The starting design is a 71-residue minibinder with three helices, set against a pentapeptide repeat-containing protein from Salmonella enterica. Its second helix forms most of the interface, with support from the first and third. All structures and binding outcomes here are computational predictions, and none comes from an assay.

Target sequence: MNSADLSKILEEHKVWITSMRESGSRANLRDANLRDANLCGANLCGANLRGANLRDADLRDANLCGADLRGADLRGANLCGADLRGADLRGADLPDLTFVILGEKYFISITNGEYVRAGCQNHTVEEWRKYSKQEIAEMDGRKALKFYPRLLDIIDFYIGKGERPDWLTSKEYADEVTE

Starting binder sequence: MEEKLLKKLRELAKELSEEYGVEYEEVANMIEMLLMEAEDKGEVNEDINEEEIEKIVKEFKKAVEEELKEQ

The two are predicted to dock like this:
Amino acid sequence: MNSADLSKILEEHKVWITSMRESGSRANLRDANLRDANLCGANLCGANLRGANLRDADLRDANLCGADLRGADLRGANLCGADLRGADLRGADLPDLTFVILGEKYFISITNGEYVRAGCQNHTVEEWRKYSKQEIAEMDGRKALKFYPRLLDIIDFYIGKGERPDWLTSKEYADEVTE
Amino acid sequence: MEEKLLKKLRELAKELSEEYGVEYEEVANMIEMLLMEAEDKGEVNEDINEEEIEKIVKEFKKAVEEELKEQ
């Protein structure tokens, strides 16, 4: 697919989203050849990407929420900062160190071994390991404070062990999450 | 009746974008994702009535507001 055709499809999709379906067209990229495509920051919310060839595509910061990615080939794609909430990934081939974890208290994704999303919070592995208690509490209060050690366990399992904030061993923290 | 829902969701997106100072497209994306989920669950269809529309708009407003406050 040439870049002019892709640009037109994406522009019509943007109109479809922003008009609440009044005009434009939902992106139909089913089985499309998007190898090496520049989709950085693209709005692909709810797009049809079923069976698409996305090998080595640049999907940094792309909105893929609710996208149909069944059978898509994402090997080598850069998904750093991308939003995959609600995406259908059944049968998709994902890039290295990329995981979507269902069934936790928050939606969790790890992209390219670099970014970790927990719900609406999307930060680097390094940032996640360095947050203060106050910063975590500001994200979603006690629910976030209680979940945070488990998030770090998940990161450690898939990416490898790293440092953790000292405050996780404090009495103040223990008292707050056990009561 | 579905068209009436979409019109109200368009108004909601505009309202929330202005109230929270967030790009309209970002709010529209959130609403579209919620709408697709509701359609998949059978909560939105061609036969949707006025009471169901008001309930959905209220639910979507609450969900989007919770997301925007976490930012």

Along helix 2, the binder's Y24, E25, A28, I31 and E32 meet the target's helix and adjoining loop from K14 to R21. The binder's L35 and E39 also contact target R21, while N29, M33 and M36 reach the target loops bearing N43, C45, G46 and C65. From helix 1, L6 and R10 touch the target stretch from S19 to E22. On helix 3, E67 pairs with target R85, and E70 rests on target C120.

## Candidate 1: N29→Y/E39→D

The binder's N29 hydrogen-bonds to target N43 and lies against C45, while E39 forms a salt bridge with target R21. N29→Y/E39→D is predicted to weaken binding greatly, so the starting design stays.

Y29 bonds to target N63 instead, and the shorter D39 makes no lasting contact. Despite some new contacts elsewhere, binder Y24 loses its hold on target T18. The bulky tyrosine may shift helix 2, though the lost salt bridge could also contribute.

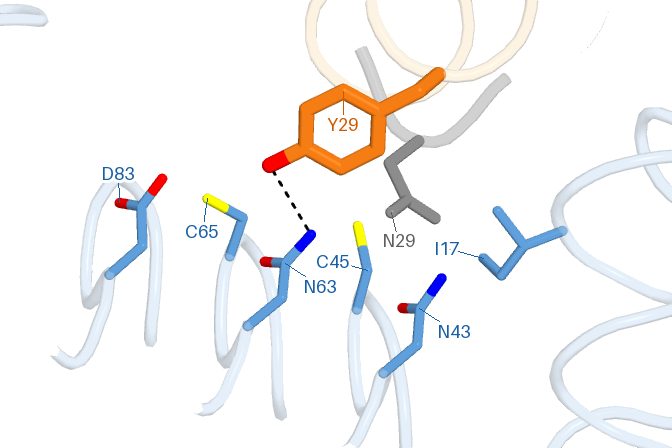
N29→Y is shown near target N43, C45 and N63, with the old side chain gray, the new one orange and target residues blue. These views use one predicted model apiece and draw its polar contacts as dashes; the text follows the consensus of the predictions, so the two can differ.

## Candidate 2: E25→D/M33→Q

Binder E25 lies against target K14 and T18, forming a salt bridge with K14 and a hydrogen bond with N43. Binder M33 touches target C65. Compared with the best design so far, E25→D/M33→Q is predicted to reduce affinity sharply, and it is dropped.

Q33 still touches target C65, but D25 keeps only T18. Binder A28 and E32 also come away from target I17. Aspartate retains the charge but is one carbon shorter, so it may bring a charge into the interface without reaching a partner.

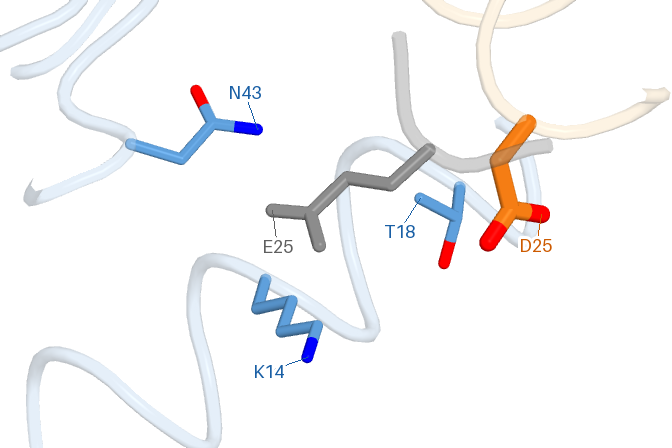
E25→D is shown with target K14, T18 and N43.

## Candidate 3: L9→F/L35→P

L9 on helix 1 only grazes target M20, and L35 on helix 2 leans on target R21. Here L9→F/L35→P is examined. Predicted binding is greatly diminished, and neither substitution is kept.

The binder can no longer be placed reliably on the target. Proline lacks the backbone amide hydrogen that a helix uses, so distortion of helix 2 is a plausible cause, although the larger F9 cannot be excluded.

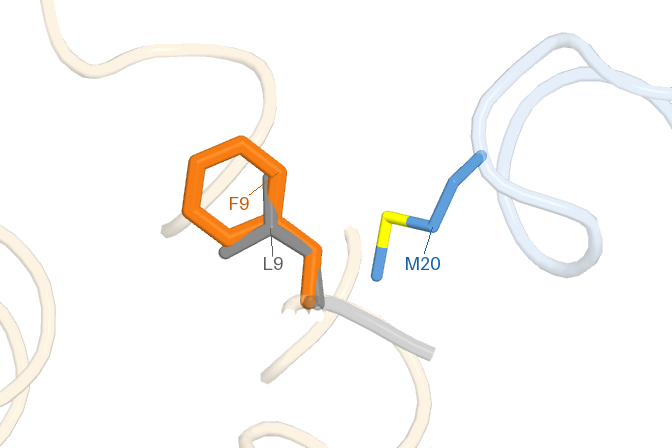
L9→F is shown with target M20.

## Candidate 4: R10→T/Y24→T

Binder R10 hydrogen-bonds to the backbone of target S19, touches M20 and forms a salt bridge with E22. Binder Y24 rests on target T18 and bonds to its backbone. Computed binding after R10→T/Y24→T is about the same, and the starting design remains the best so far.

T10 keeps only the contact with target M20, and T24 has no stable partner. The lost polar bonds may be worth little overall, as often happens at an interface edge where water competes for them.

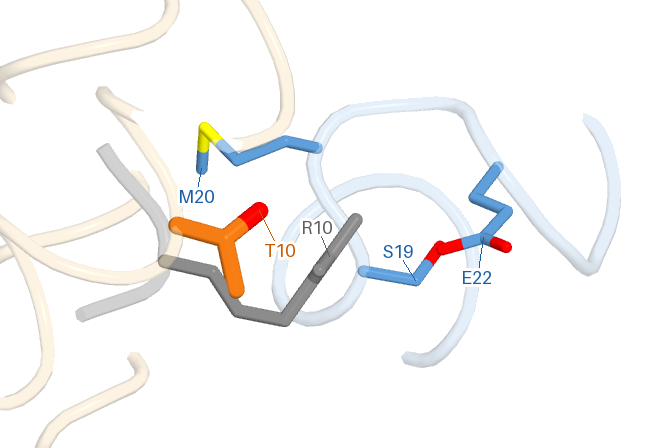
R10→T is shown with target S19, M20 and E22.

## Candidate 5: L6→D/A13→W/A28→V

On helix 1, L6 contacts target R21 and A13 brushes target M20. On helix 2, A28 sits against target I17. The binder bearing L6→D/A13→W/A28→V is expected to stick far worse than the best design so far, and is set aside.

No dependable bound arrangement emerges, so contacts cannot explain the result. Enlarging two alanines may crowd the interface, and replacing leucine with a charged residue may disturb the binder's own packing.

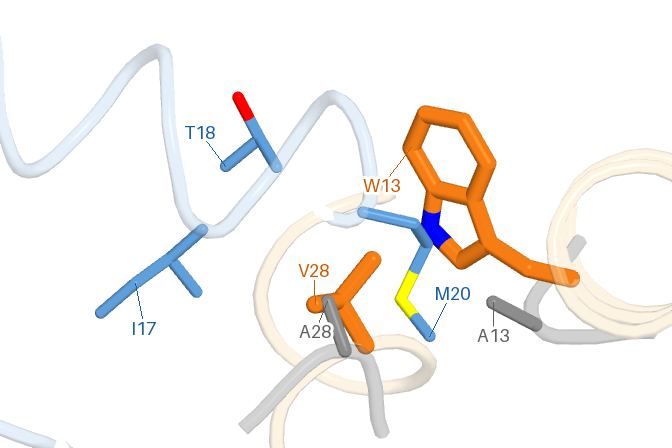
A28→V and A13→W are shown with target I17, T18 and M20.

## Candidate 6: E32→I/L34→I/M36→Q

On helix 2, E32 contacts target W16 and I17 and pairs with R21. Binder L34 has no regular target contact, and M36 lies against target W16 and G46. Set side by side, the E32→I/L34→I/M36→Q variant and the best design so far are predicted to bind about equally, so nothing is carried forward.

I32 gives up the salt bridge but covers target W16, I17 and M20. Q36 makes only glancing contacts, and binder Q71 picks up target C120. Added nonpolar packing may offset the losses.

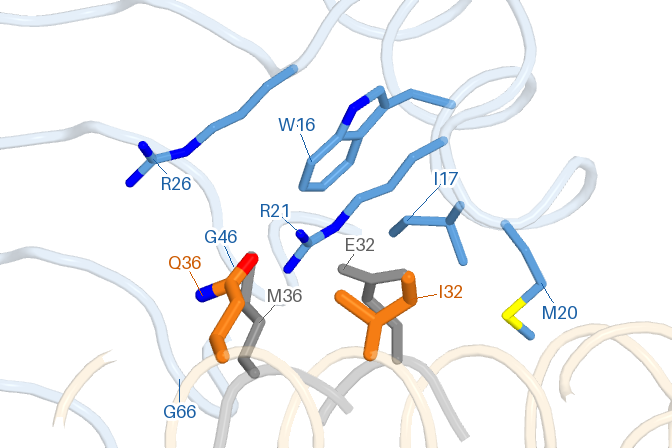
E32→I and M36→Q are shown with target W16, I17, M20, R21 and G46.

## Candidate 7: L35→D/M36→W

Binder L35 rests on target R21, and its neighbor M36 on target W16 and G46. L35→D/M36→W severely weakens predicted binding and is discarded.

The variant has no trustworthy position on the target. Aspartate might seem a natural partner for arginine, but leucine may serve better by covering the arginine's carbon chain. Tryptophan could also be too large to lie against the target backbone at G46.

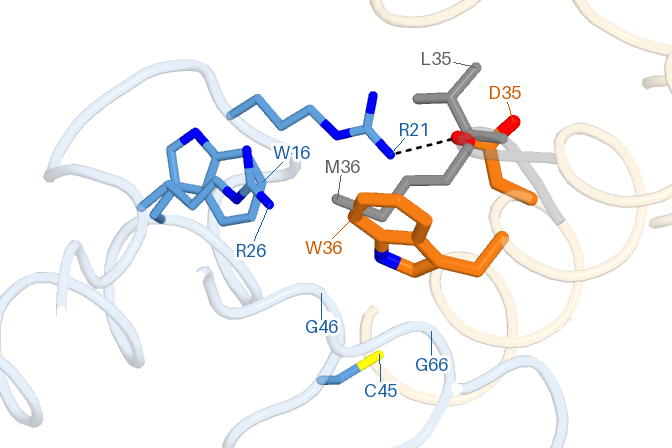
M36→W and L35→D are shown with target W16, R21, C45 and G46.

## Candidate 8: Y24→H/E32→Q

Binder Y24 touches target T18 and bonds to its backbone, while E32 meets target W16 and I17 and pairs with R21. Relative to the best design so far, Y24→H/E32→Q is predicted to enhance affinity. Both substitutions are carried forward.

H24 stays against target T18. Q32 hydrogen-bonds to target R21 and the I17 backbone while contacting I17 and M20, and binder L9 settles onto M20 too. Unlike glutamate, glutamine can donate hydrogen bonds to backbone carbonyls, which probably suits the end of this target helix. The histidine may share the credit.

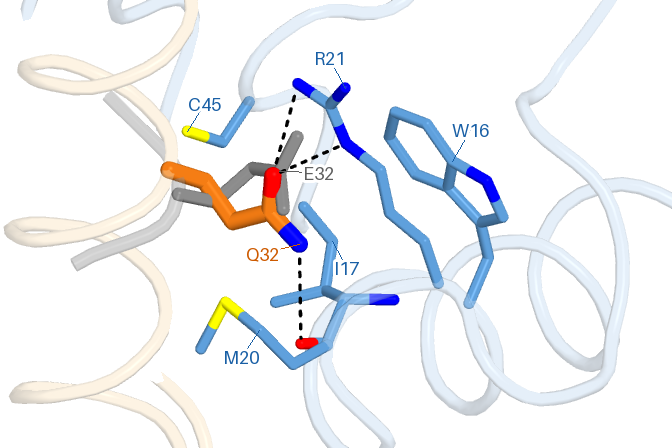
E32→Q is shown with target W16, I17, M20 and R21.

## Candidate 9: E2→M/N29→S/M33→F

Binder E2 has no lasting target contact, N29 engages target N43 and C45, and M33 now touches target C65 and R85. Here E2→M/N29→S/M33→F is examined. Modelled binding is enhanced, making this the best design so far.

S29 keeps the bond to target N43 and the contact with C45 using a smaller side chain. F33 spreads across target C65, G66, R85 and G86, while M2 merely skims target R21. Glycines leave the backbone accessible to a flat ring, which plausibly explains the gain, though the three effects are not separated.

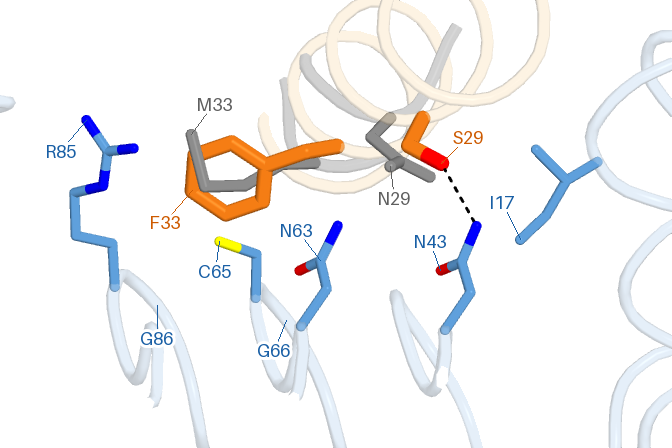
M33→F and N29→S are shown with target N43, C65, G66, R85 and G86.

## Candidate 10: R10→Y/E25→V/Q32→S

Binder R10 engages target S19, M20 and E22, and E25 engages target K14, T18 and N43. Binder Q32 touches target I17 and M20 and now bonds to the backbones of both W16 and I17, as well as to R21. Predicted binding after R10→Y/E25→V/Q32→S is essentially the same, and the candidate is not adopted.

Y10 lies across target T18, S19 and M20, V25 still touches target K14 and T18, and S32 makes only faint contacts. The contacts do not readily explain why losing so many polar bonds costs so little. Tyrosine packing may compensate.

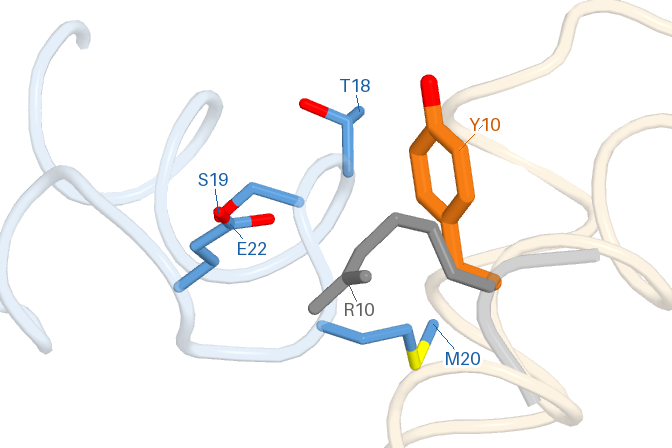
R10→Y is shown with target T18, S19, M20 and E22.

## Candidate 11: M2→E/E25→Y

Binder M2 skims target R21, while E25 touches target T18 and bonds with K14 and N43. The binder bearing M2→E/E25→Y is expected to stick worse than the best design so far, which is retained.

E2 skims the same arginine. Y25 contacts target K14, I17, T18 and N43 without glutamate's polar bonds, and binder H24 and Q32 lose the backbone bonds they currently make to target T18 and I17. The large ring may nudge its neighbors out of position.

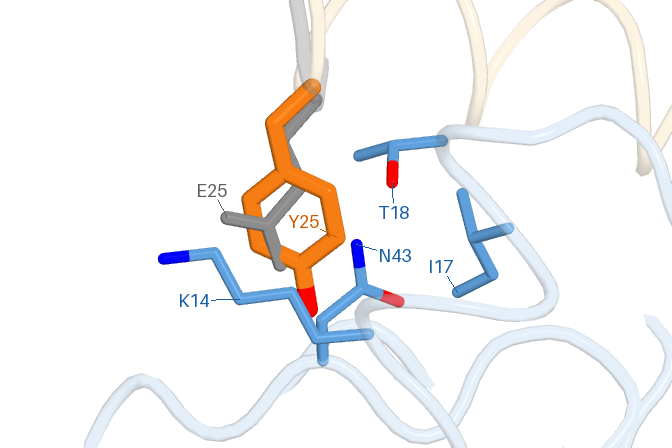
E25→Y is shown with target K14, I17, T18 and N43.

## Candidate 12: R10→L/E70→S

Binder R10 bonds with target S19 and E22 and touches M20. On helix 3, E70 rests on target C120, close to the like charge of D140. Between the R10→L/E70→S variant and the best design so far, the variant is predicted to bind tighter, and it takes over.

L10 lies against target S19 and M20, and binder L6 gains contact with M20. S70 keeps target C120 and adds a backbone hydrogen bond to Q121. Better burial of the methionine and relief of charge repulsion may both contribute.

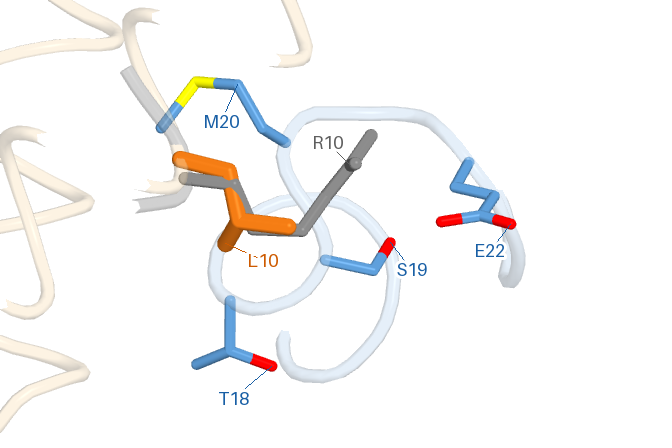
R10→L is shown with target T18, S19, M20 and E22.

## Candidate 13: E25→R/L35→F

Binder E25 pairs with target K14 and contacts T18 and N43, while L35 leans on target R21. E25→R/L35→F is computed to weaken binding drastically and is not kept.

No reliable complex is obtained. Arginine would put a long, positive side chain beside target K14, suggesting repulsion and crowding, and F35 may add strain of its own.

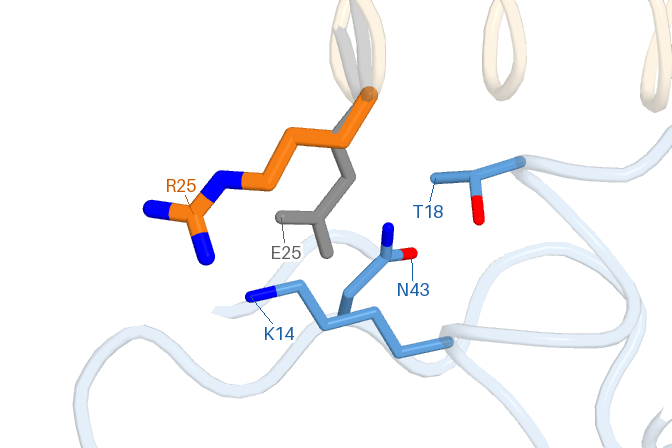
E25→R is shown with target K14, T18 and N43, with the variant laid onto the earlier design's pose.

## Candidate 14: H24→N/S29→Y

Binder H24 touches target T18 and bonds to its backbone, and S29 bonds to target N43 and touches C45. Compared with the best design so far, H24→N/S29→Y is predicted to reduce affinity greatly, so it is dropped.

N24 has no stable contact. Y29 presses on target I17, N43 and C45 without the hydrogen bond, and binder Q32 and S70 lose their bonds to target W16 and Q121. As in candidate 1, tyrosine at position 29 accompanies losses elsewhere, suggesting that its bulk unseats the binder.

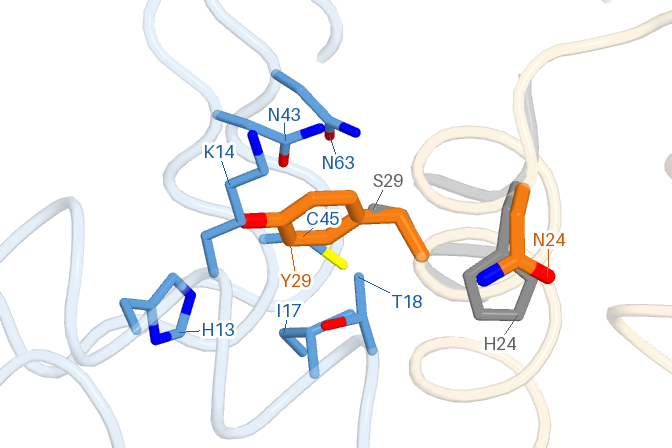
S29→Y and H24→N are shown with target I17, T18, N43 and C45.

## Candidate 15: E25→W/S29→V

Binder E25 and S29 both hydrogen-bond to target N43. The first also contacts target K14 and T18, and the second target C45. Here E25→W/S29→V is examined. Predicted binding is greatly diminished, and the best design so far stands.

W25 touches target K14 and N43, and V29 touches target I17 and C45. Both hydrogen bonds and the K14 salt bridge disappear, as does the bond from binder Q32 to target W16. Added bulk and an unpartnered target N43 probably outweigh the new packing.

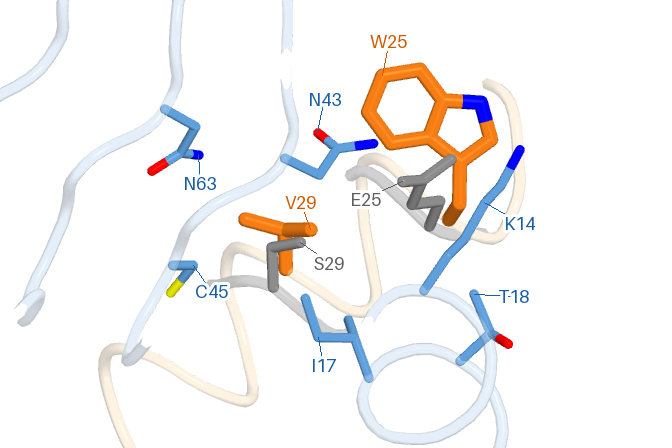
E25→W and S29→V are shown with target K14, I17, N43 and C45.

## What this target wants from a binder

The best design overall is candidate 12, which carries E2→M/R10→L/Y24→H/N29→S/E32→Q/M33→F/E70→S and is predicted to bind far better than the start, with a confidently modelled interface.

Final binder sequence: MMEKLLKKLLELAKELSEEYGVEHEEVASMIQFLLMEAEDKGEVNEDINEEEIEKIVKEFKKAVEEELKSQ

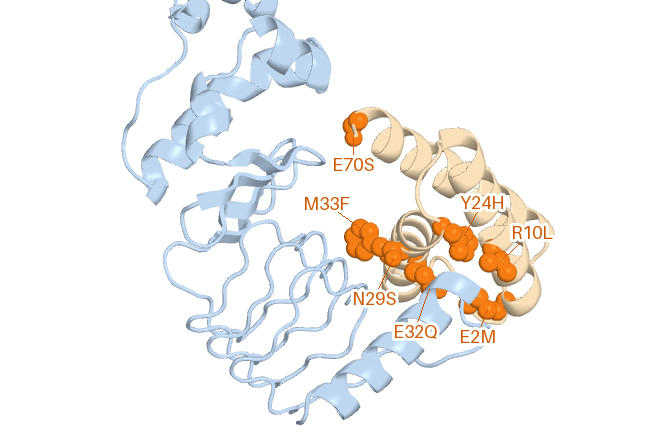
The final complex is shown with the target pale blue, the binder pale orange and side chains that differ from the start as orange spheres.

The predictions favor an interface carried by binder helix 2. They prefer glutamate at 25 for target K14 and N43, a small hydrogen-bonding residue at 29 for N43, glutamine at 32 for the W16 and I17 backbones, and a flat ring at 33 over the target loops bearing G66 and G86. Binder H24 and A28 complete the fit against target T18 and I17, with L35, M36 and E39 retained farther along the helix.

Around this center, the predictions favor nonpolar binder residues at 6, 9, 10 and 31 enclosing target M20, E67 paired with target R85, and a small neutral residue at 70 near target D140. Because the substitutions come in groups, these preferences are inferences, and the polar bonds at 25 and 32 can be lost in at least one combination without a clear predicted cost.

The predictions disfavor large rings at binder positions 25 and 29, and aspartate or arginine at 25. They also disfavor combinations that enlarge A13 and A28 or replace L35 with proline, aspartate or phenylalanine.